Mutating a minibinder against ferredoxin

The target is ferredoxin: MADKSNKLSENVPGPYYVDEECIGCEVCVDTAPDNFKMAEDGTHAYVYKQPENDSEKELSEESLASCPVDAIGNDG

The starting binder is: SGGRKRRLLRRVQKALEGGFGMLMPYFPKKLKEIVEKAKTEEEAERIMKKIKDKYAKYIRKNVEPDVADYMVKMLDMEEELNKRLFRKKIEAES

Predicted starting complex, target first:
Amino acid sequence: MADKSNKLSENVPGPYYVDEECIGCEVCVDTAPDNFKMAEDGTHAYVYKQPENDSEKELSEESLASCPVDAIGNDG
Amino acid sequence: SGGRKRRLLRRVQKALEGGFGMLMPYFPKKLKEIVEKAKTEEEAERIMKKIKDKYAKYIRKNVEPDVADYMVKMLDMEEELNKRLFRKKIEAES
Repeated sequence: MADKSNKLSENVPGPYYVDEECIGCEVCVDTAPDNFKMAEDGTHAYVYKQPENDSEKELSEESLASCPVDAIGNDG
Repeated sequence: SGGRKRRLLRRVQKALEGGFGMLMPYFPKKLKEIVEKAKTEEEAERIMKKIKDKYAKYIRKNVEPDVADYMVKMLDMEEELNKRLFRKKIEAES
């Protein structure tokens, strides 16, 4: 389970976030590119835009489910 | 005298058959990306260490200390391999 008390500072405010457990695998960015972005050095991902429609929300939920370290939450 | 090590390796194998079996392949893949993208040896080594430390932290949080030590050694070996690959890449490009 992701932990909102450990969410990364780069996340924009909103329900979706990436926490400190992120290992930089890029699965979430590949899945939901409209909402997740990699840090410039490639070490982690973060939410740069909260989902604005049902399609983005669905892909963001898929990103959460696919994260191998469960670093993505939606209780932010 | 091999019994303790055999039991340790069995426990490591069990961890790798569980959730870590899906996690551990990402580490070499990520290091390979760093070898391809980094511009300097200093940058490559800094980012490789940062990623290794994230994986090590996750491992130590989720497995017993002696199993974690073994798995972190696997990460150390992979990191050293990719540092050598980066140095060879830079030499070939110079």

All structures and binding effects described here come from computational prediction, not from measurement.

Mutant 1 is R46->Q + I47->Q, in helix 3 of the starting binder, which has no reliable docked position and so no contacts to assign. Does this improve binding?

Prediction: No, it makes binding worse. The mutant also lacks a dependable pose, so contacts cannot explain the drop. The starting design remains the incumbent, the best so far.

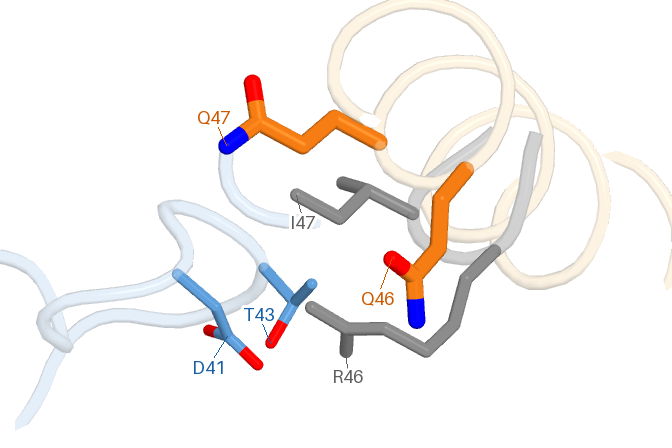
R46->Q + I47->Q near target D41 and T43, with old side chains gray, new ones orange and target residues blue. The close-ups each come from a single predicted structure, whose polar contacts are dashed; the text counts only contacts that most of the models share.

Mutant 2 is Y26->F + K57->P + Y58->E, in helices 2 and 3, again with no established contacts. If the incumbent acquires these mutations, which way does binding move?

Prediction: Downward, most likely. The placement stays uncertain. Proline may disturb helix 3, but its effect is not isolated.

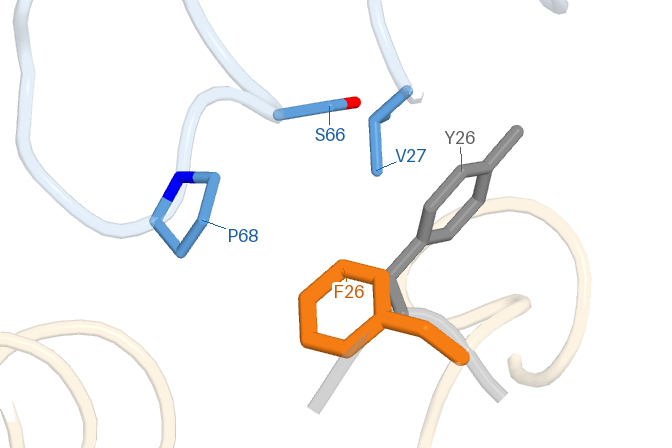
Y26->F near target V27, S66 and P68, with the old binder superimposed on the mutant's pose.

Mutant 3 is Y26->D + Y55->E + Y58->F, replacing tyrosines with no known partners. Would it tighten or loosen the grip?

Prediction: Loosen it. No convincing pose emerges. Trading aromatic rings for acids plausibly suits this acidic target poorly.

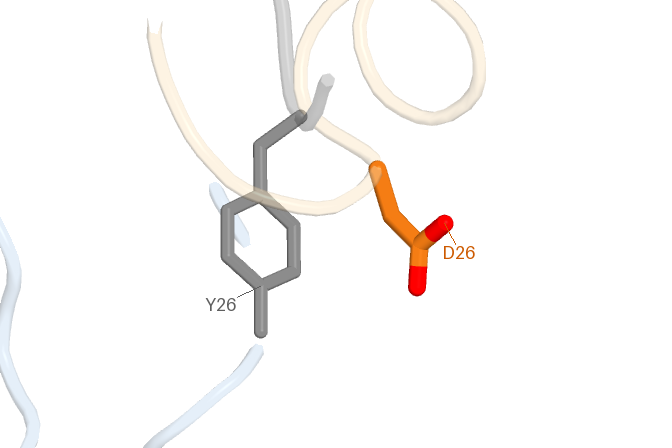
Y26->D, with the old binder superimposed on the mutant's pose and no target residue near enough to draw.

Mutant 4 is E33->K + K50->V, in helices 2 and 3, where neither old residue has a defined contact. Does it help or harm binding?

Prediction: It helps greatly, and this becomes the incumbent. The binder now docks convincingly, with K33 lying against target E26 in a salt bridge and V50 resting on target T43. The charge reversal probably turns repulsion into attraction, while valine suits threonine's methyl group, though the two gains cannot be separated.

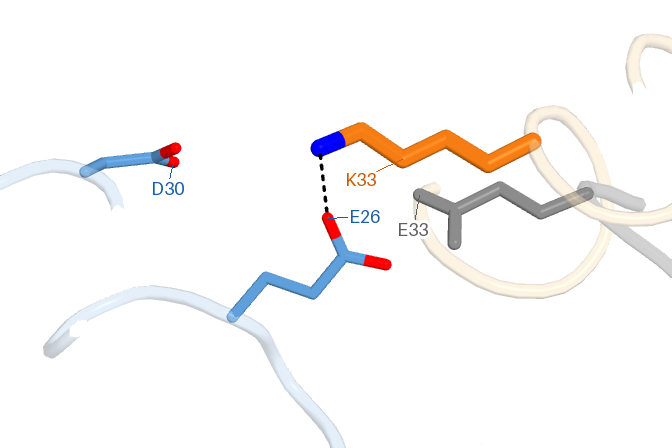
E33->K beside target E26 and D30.

Mutant 5 is Y26->F + Y58->H. Binder Y26 sits against target C25, V27 and P68, and Y58 against target V69. How does this change rate?

Prediction: Harmful, most likely. Both new rings keep those partners, and binder K57 gains a salt bridge to target E21, so the contacts leave the decline unexplained.

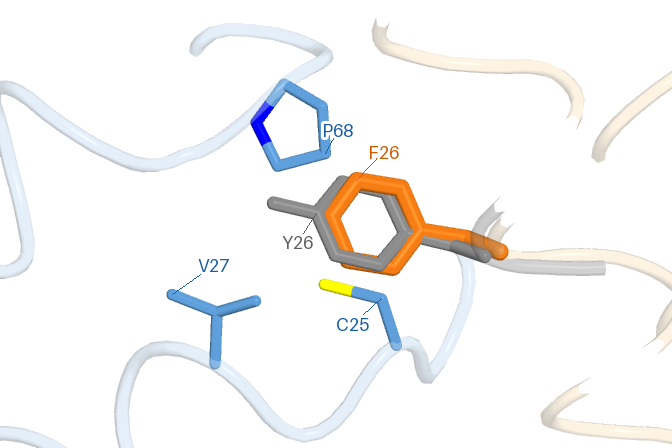
Y26->F among target C25, V27 and P68.

Mutant 6 is F20->M + I47->L + Y58->H. Binder F20 has no lasting contact, I47 grazes target D41 and T43, and Y58 leans on target V69. Would binding be unaffected?

Prediction: No, binding would rise, making this the incumbent. The new residues contact the target much as the old ones did, while binder L23 settles against target I23, perhaps adding hydrophobic burial. H58 has now appeared in both a loser and a winner, which casts suspicion on Y26->F in mutant 5.

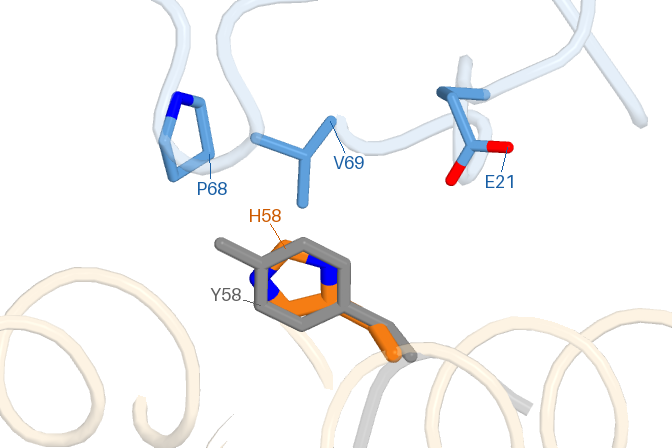
Y58->H near target E21, P68 and V69.

Mutant 7 is M22->E + K33->E + H58->Y. Binder M22 brushes target S66 and P68, K33 pairs with target E26, and H58 contacts target V69. Does this improve binding?

Prediction: No, it makes binding far worse. E22 loses touch, Y58 keeps target V69, and binder I51 gains target T43. E33 now puts a negative charge beside target E26, and that repulsion is the likeliest cause.

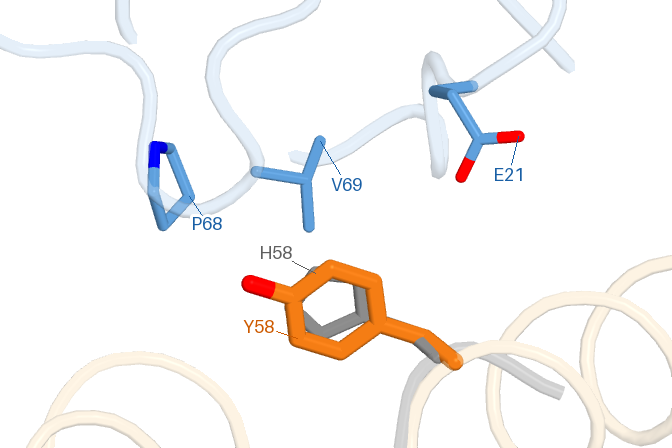
H58->Y near target E21, P68 and V69.

Mutant 8 is R4->E + P25->L + P28->H + K88->E, in helices 1, 2 and 4. None of the old residues touches the target consistently. Which way would binding move?

Prediction: Upward, most likely, and this becomes the incumbent. The new residues make no lasting contact either, but binder L47 now rests on target D41, I51 on target T43, and K57 forms a salt bridge to target E21. Removing prolines may steady helix 2, though no mutation can be singled out.

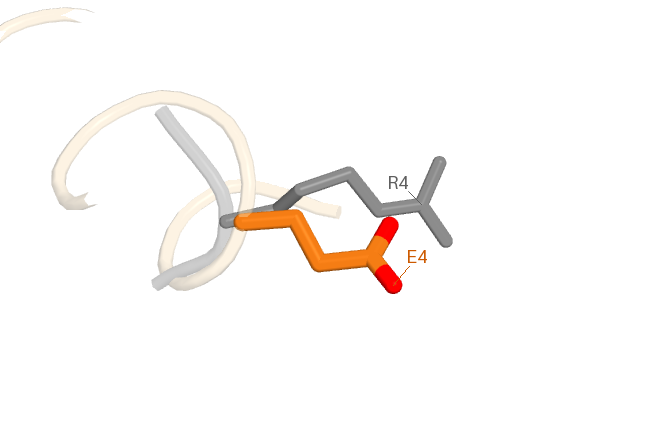
R4->E, with no target residue near enough to draw.

Mutant 9 is K33->H + Y55->V. Binder K33 holds target E26, and Y55 lies against target I23. Would the grip tighten or loosen?

Prediction: Loosen, by a lot. V55 still meets target I23, but H33 has no stable partner, probably because histidine is shorter and mostly uncharged. Binder K57 gains packing against target E21, while L47 loses target D41 and K54 loses target T43.

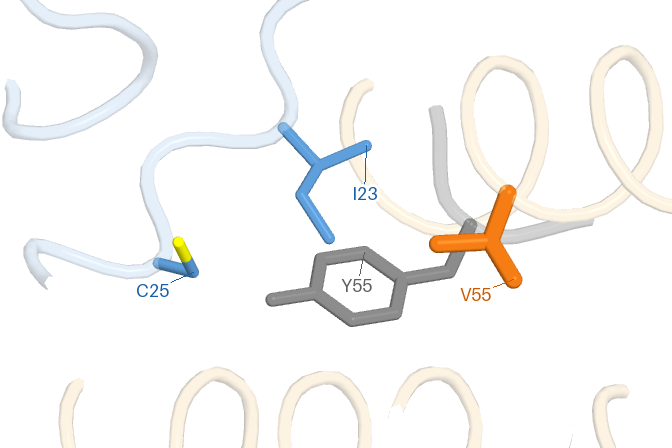
Y55->V beside target I23 and C25.

Mutant 10 is L23->M + K33->I + L47->K + K61->R. Binder L23 skims target I23 and V69, L47 rests on target D41, and K33 and K61 form salt bridges to target E26 and E21 respectively. Does this help or harm?

Prediction: It harms binding severely. M23 packs more fully on the same partners, and K47 and R61 retain their predecessors' contacts. I33, however, only grazes target E26, so the missing salt bridge probably outweighs the rest.

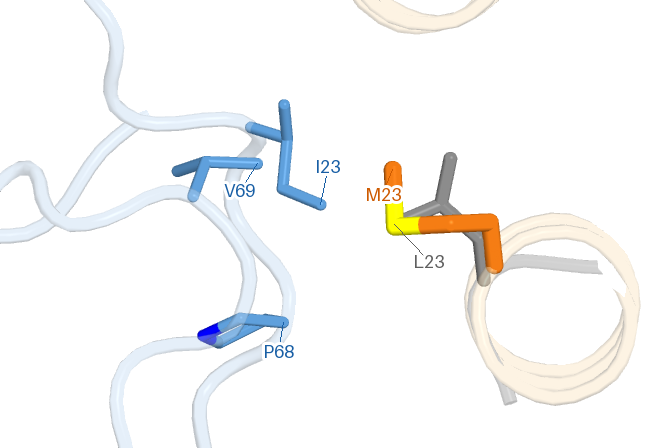
L23->M near target I23, P68 and V69.

Mutant 11 is L25->P + Y26->F + V50->K. Binder L25 has no regular partner, Y26 lies on target C25, V27 and P68, and V50 on target T43. How does this change rate?

Prediction: Harmful, most likely. F26 keeps its partners, K50 keeps target T43 and adds a salt bridge to target D41, and binder Y55 hydrogen-bonds to the backbone of target I23. Yet binder K33 stops packing against target E26. The restored proline, itself out of contact, may distort helix 2, or the tyrosine hydroxyl may matter.

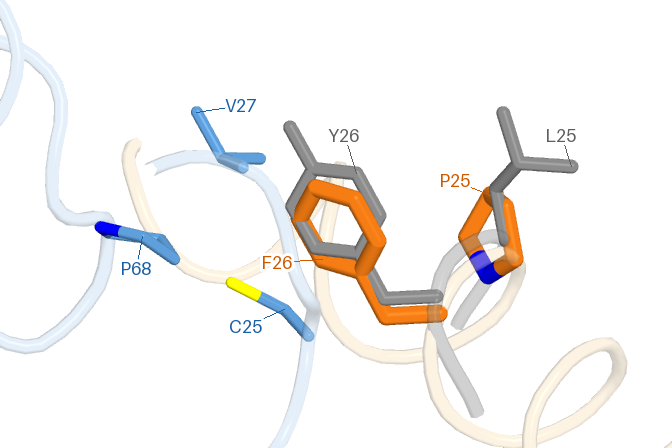
L25->P + Y26->F near target C25, V27 and P68.

Mutant 12 is I51->L + K54->N + H58->Y. Binder I51 contacts target T43 and H58 target V69, while K54 hydrogen-bonds to the backbone of target C22 and lies along target I23 and T43. Would binding be unaffected?

Prediction: No, it would drop sharply. The binder no longer docks reliably. Asparagine is plausibly too short to replace lysine's reach to the backbone, though the other mutations may contribute.

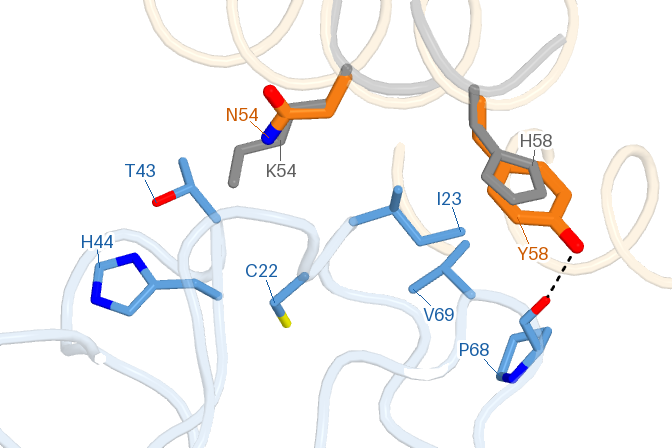
K54->N + H58->Y near target C22, I23, T43, H44, P68 and V69.

Mutant 13 is K30->M + K54->W + Y55->V. Binder K30 lies on target G24, hydrogen-bonds to the backbones of target G24 and G42, and pairs with target E26. Binder K54 engages target C22, I23 and T43, and Y55 touches target I23. Does this improve binding?

Prediction: No, it makes binding much worse, with no trustworthy pose remaining. Neither methionine nor tryptophan offers a charged amine for backbone carbonyls, so important anchors are probably gone.

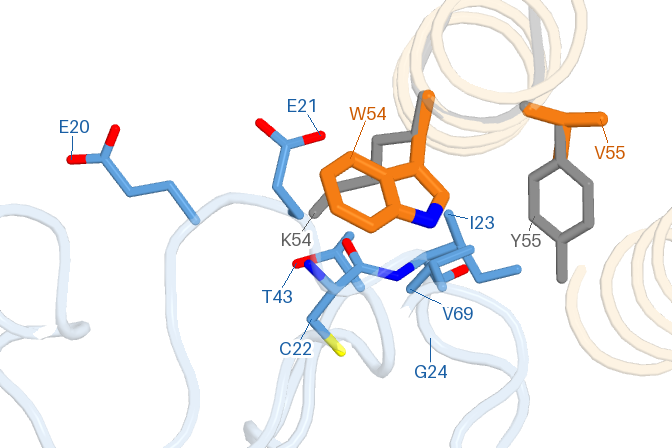
K54->W + Y55->V near target E20 through G24, T43 and V69, with the mutant superimposed on the incumbent's pose.

Mutant 14 is Y26->M + K61->N. Binder Y26 covers target C25, V27 and P68, and K61 forms a salt bridge to target E21. Which way would binding move?

Prediction: Steeply downward, most likely. M26 retains only target P68, and N61 loses contact. A flexible chain probably covers this nonpolar patch less well than a ring, and a short neutral amide cannot supply the ion pair.

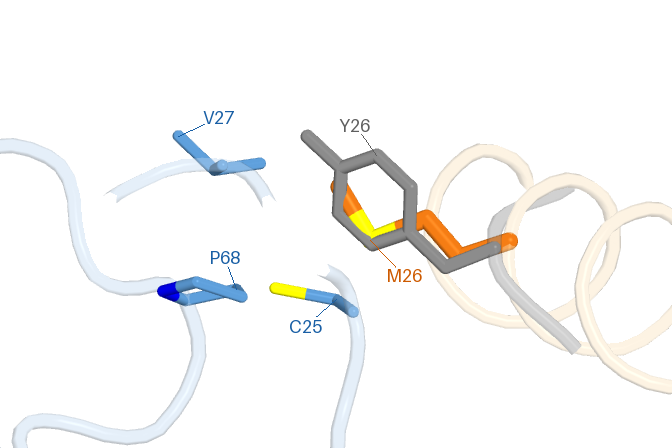
Y26->M among target C25, V27 and P68.

Mutant 15 is K33->A + I51->E. Binder K33 pairs with target E26, and I51 sits against target T43. Would the grip tighten or loosen?

Prediction: Loosen, drastically. The pose becomes unreliable. Alanine cannot form a salt bridge and glutamate brings charge to a packing position, so either could be responsible.

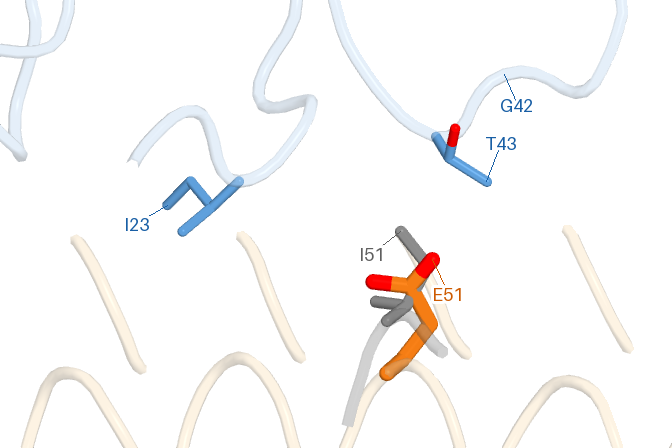
I51->E near target I23, G42 and T43.

Mutant 16 is K33->R + L47->M + K57->R. Binder K33 and K57 form salt bridges to target E26 and E21 respectively, and L47 rests on target D41. Does this help or harm?

Prediction: It harms. R33 keeps target E26 and adds a salt bridge to target D30, but M47 only brushes target D41 and R57 has no consistent contact. The helix 3 losses seem to outweigh the gain.

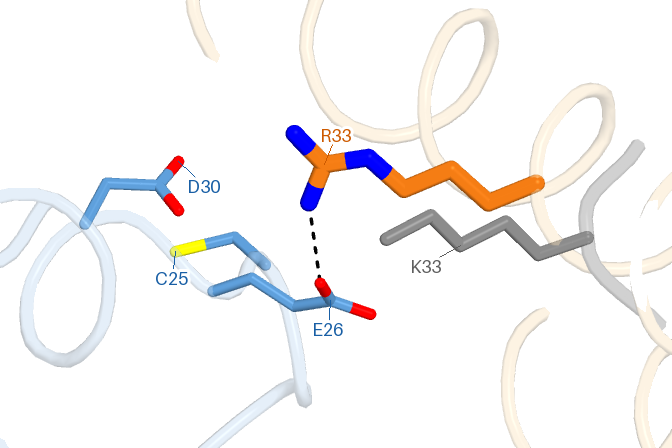
K33->R beside target C25, E26 and D30.

Mutant 17 is L23->V + K57->Y. Binder L23 lightly touches target I23 and V69, and K57 pairs with target E21. How does this change rate?

Prediction: Harmful, most likely. The shorter V23 falls out of contact and uncharged Y57 merely skims target E21. A hydrogen bond from binder Y55 to the backbone of target I23 apparently does not compensate.

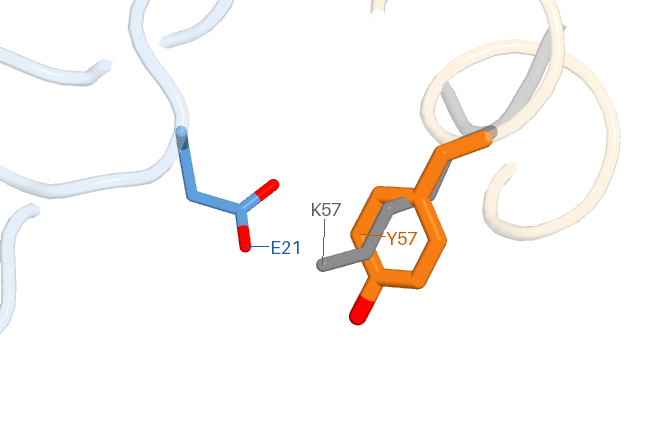
K57->Y beside target E21.

The best design overall is mutant 8, which carries forward the mutations of mutants 4 and 6. It docks confidently and is predicted to bind far better than the start.

Its sequence is: SGGEKRRLLRRVQKALEGGMGMLMLYFHKKLKKIVEKAKTEEEAERLMKVIKDKYAKHIRKNVEPDVADYMVKMLDMEEELNKRLFREKIEAES

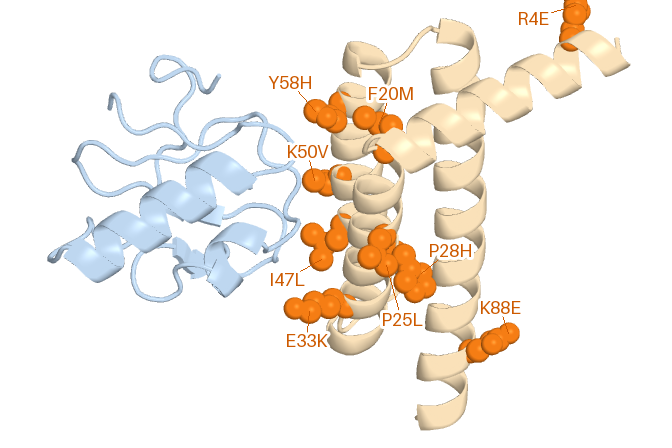
The final complex, target pale blue and binder pale orange, with side chains that differ from the start as orange spheres.

For this target, the predictions favor long, positive side chains placed against its largely loop-built site. Binder K30 and K33 meet target E26, and K57 and K61 meet target E21. Binder K30 also reaches the backbone at target G24 and G42, and K54 at target C22. Arginine preserves the salt bridge at binder positions 33 and 61 but not 57, and appears in no winning mutant.

Around these lysines, the predictions favor rings and aliphatic side chains: binder Y26 on target C25, V27 and P68, Y55 on target I23, H58 on target V69, V50 and I51 on target T43, and L47 on target D41. They disfavor acidic or neutral residues at binder position 33, replacing K30 or K54, shrinking Y26 or Y55, an acid at 51, and possibly prolines in helix 2. Since mutations always come in groups, these preferences for individual positions remain inferences.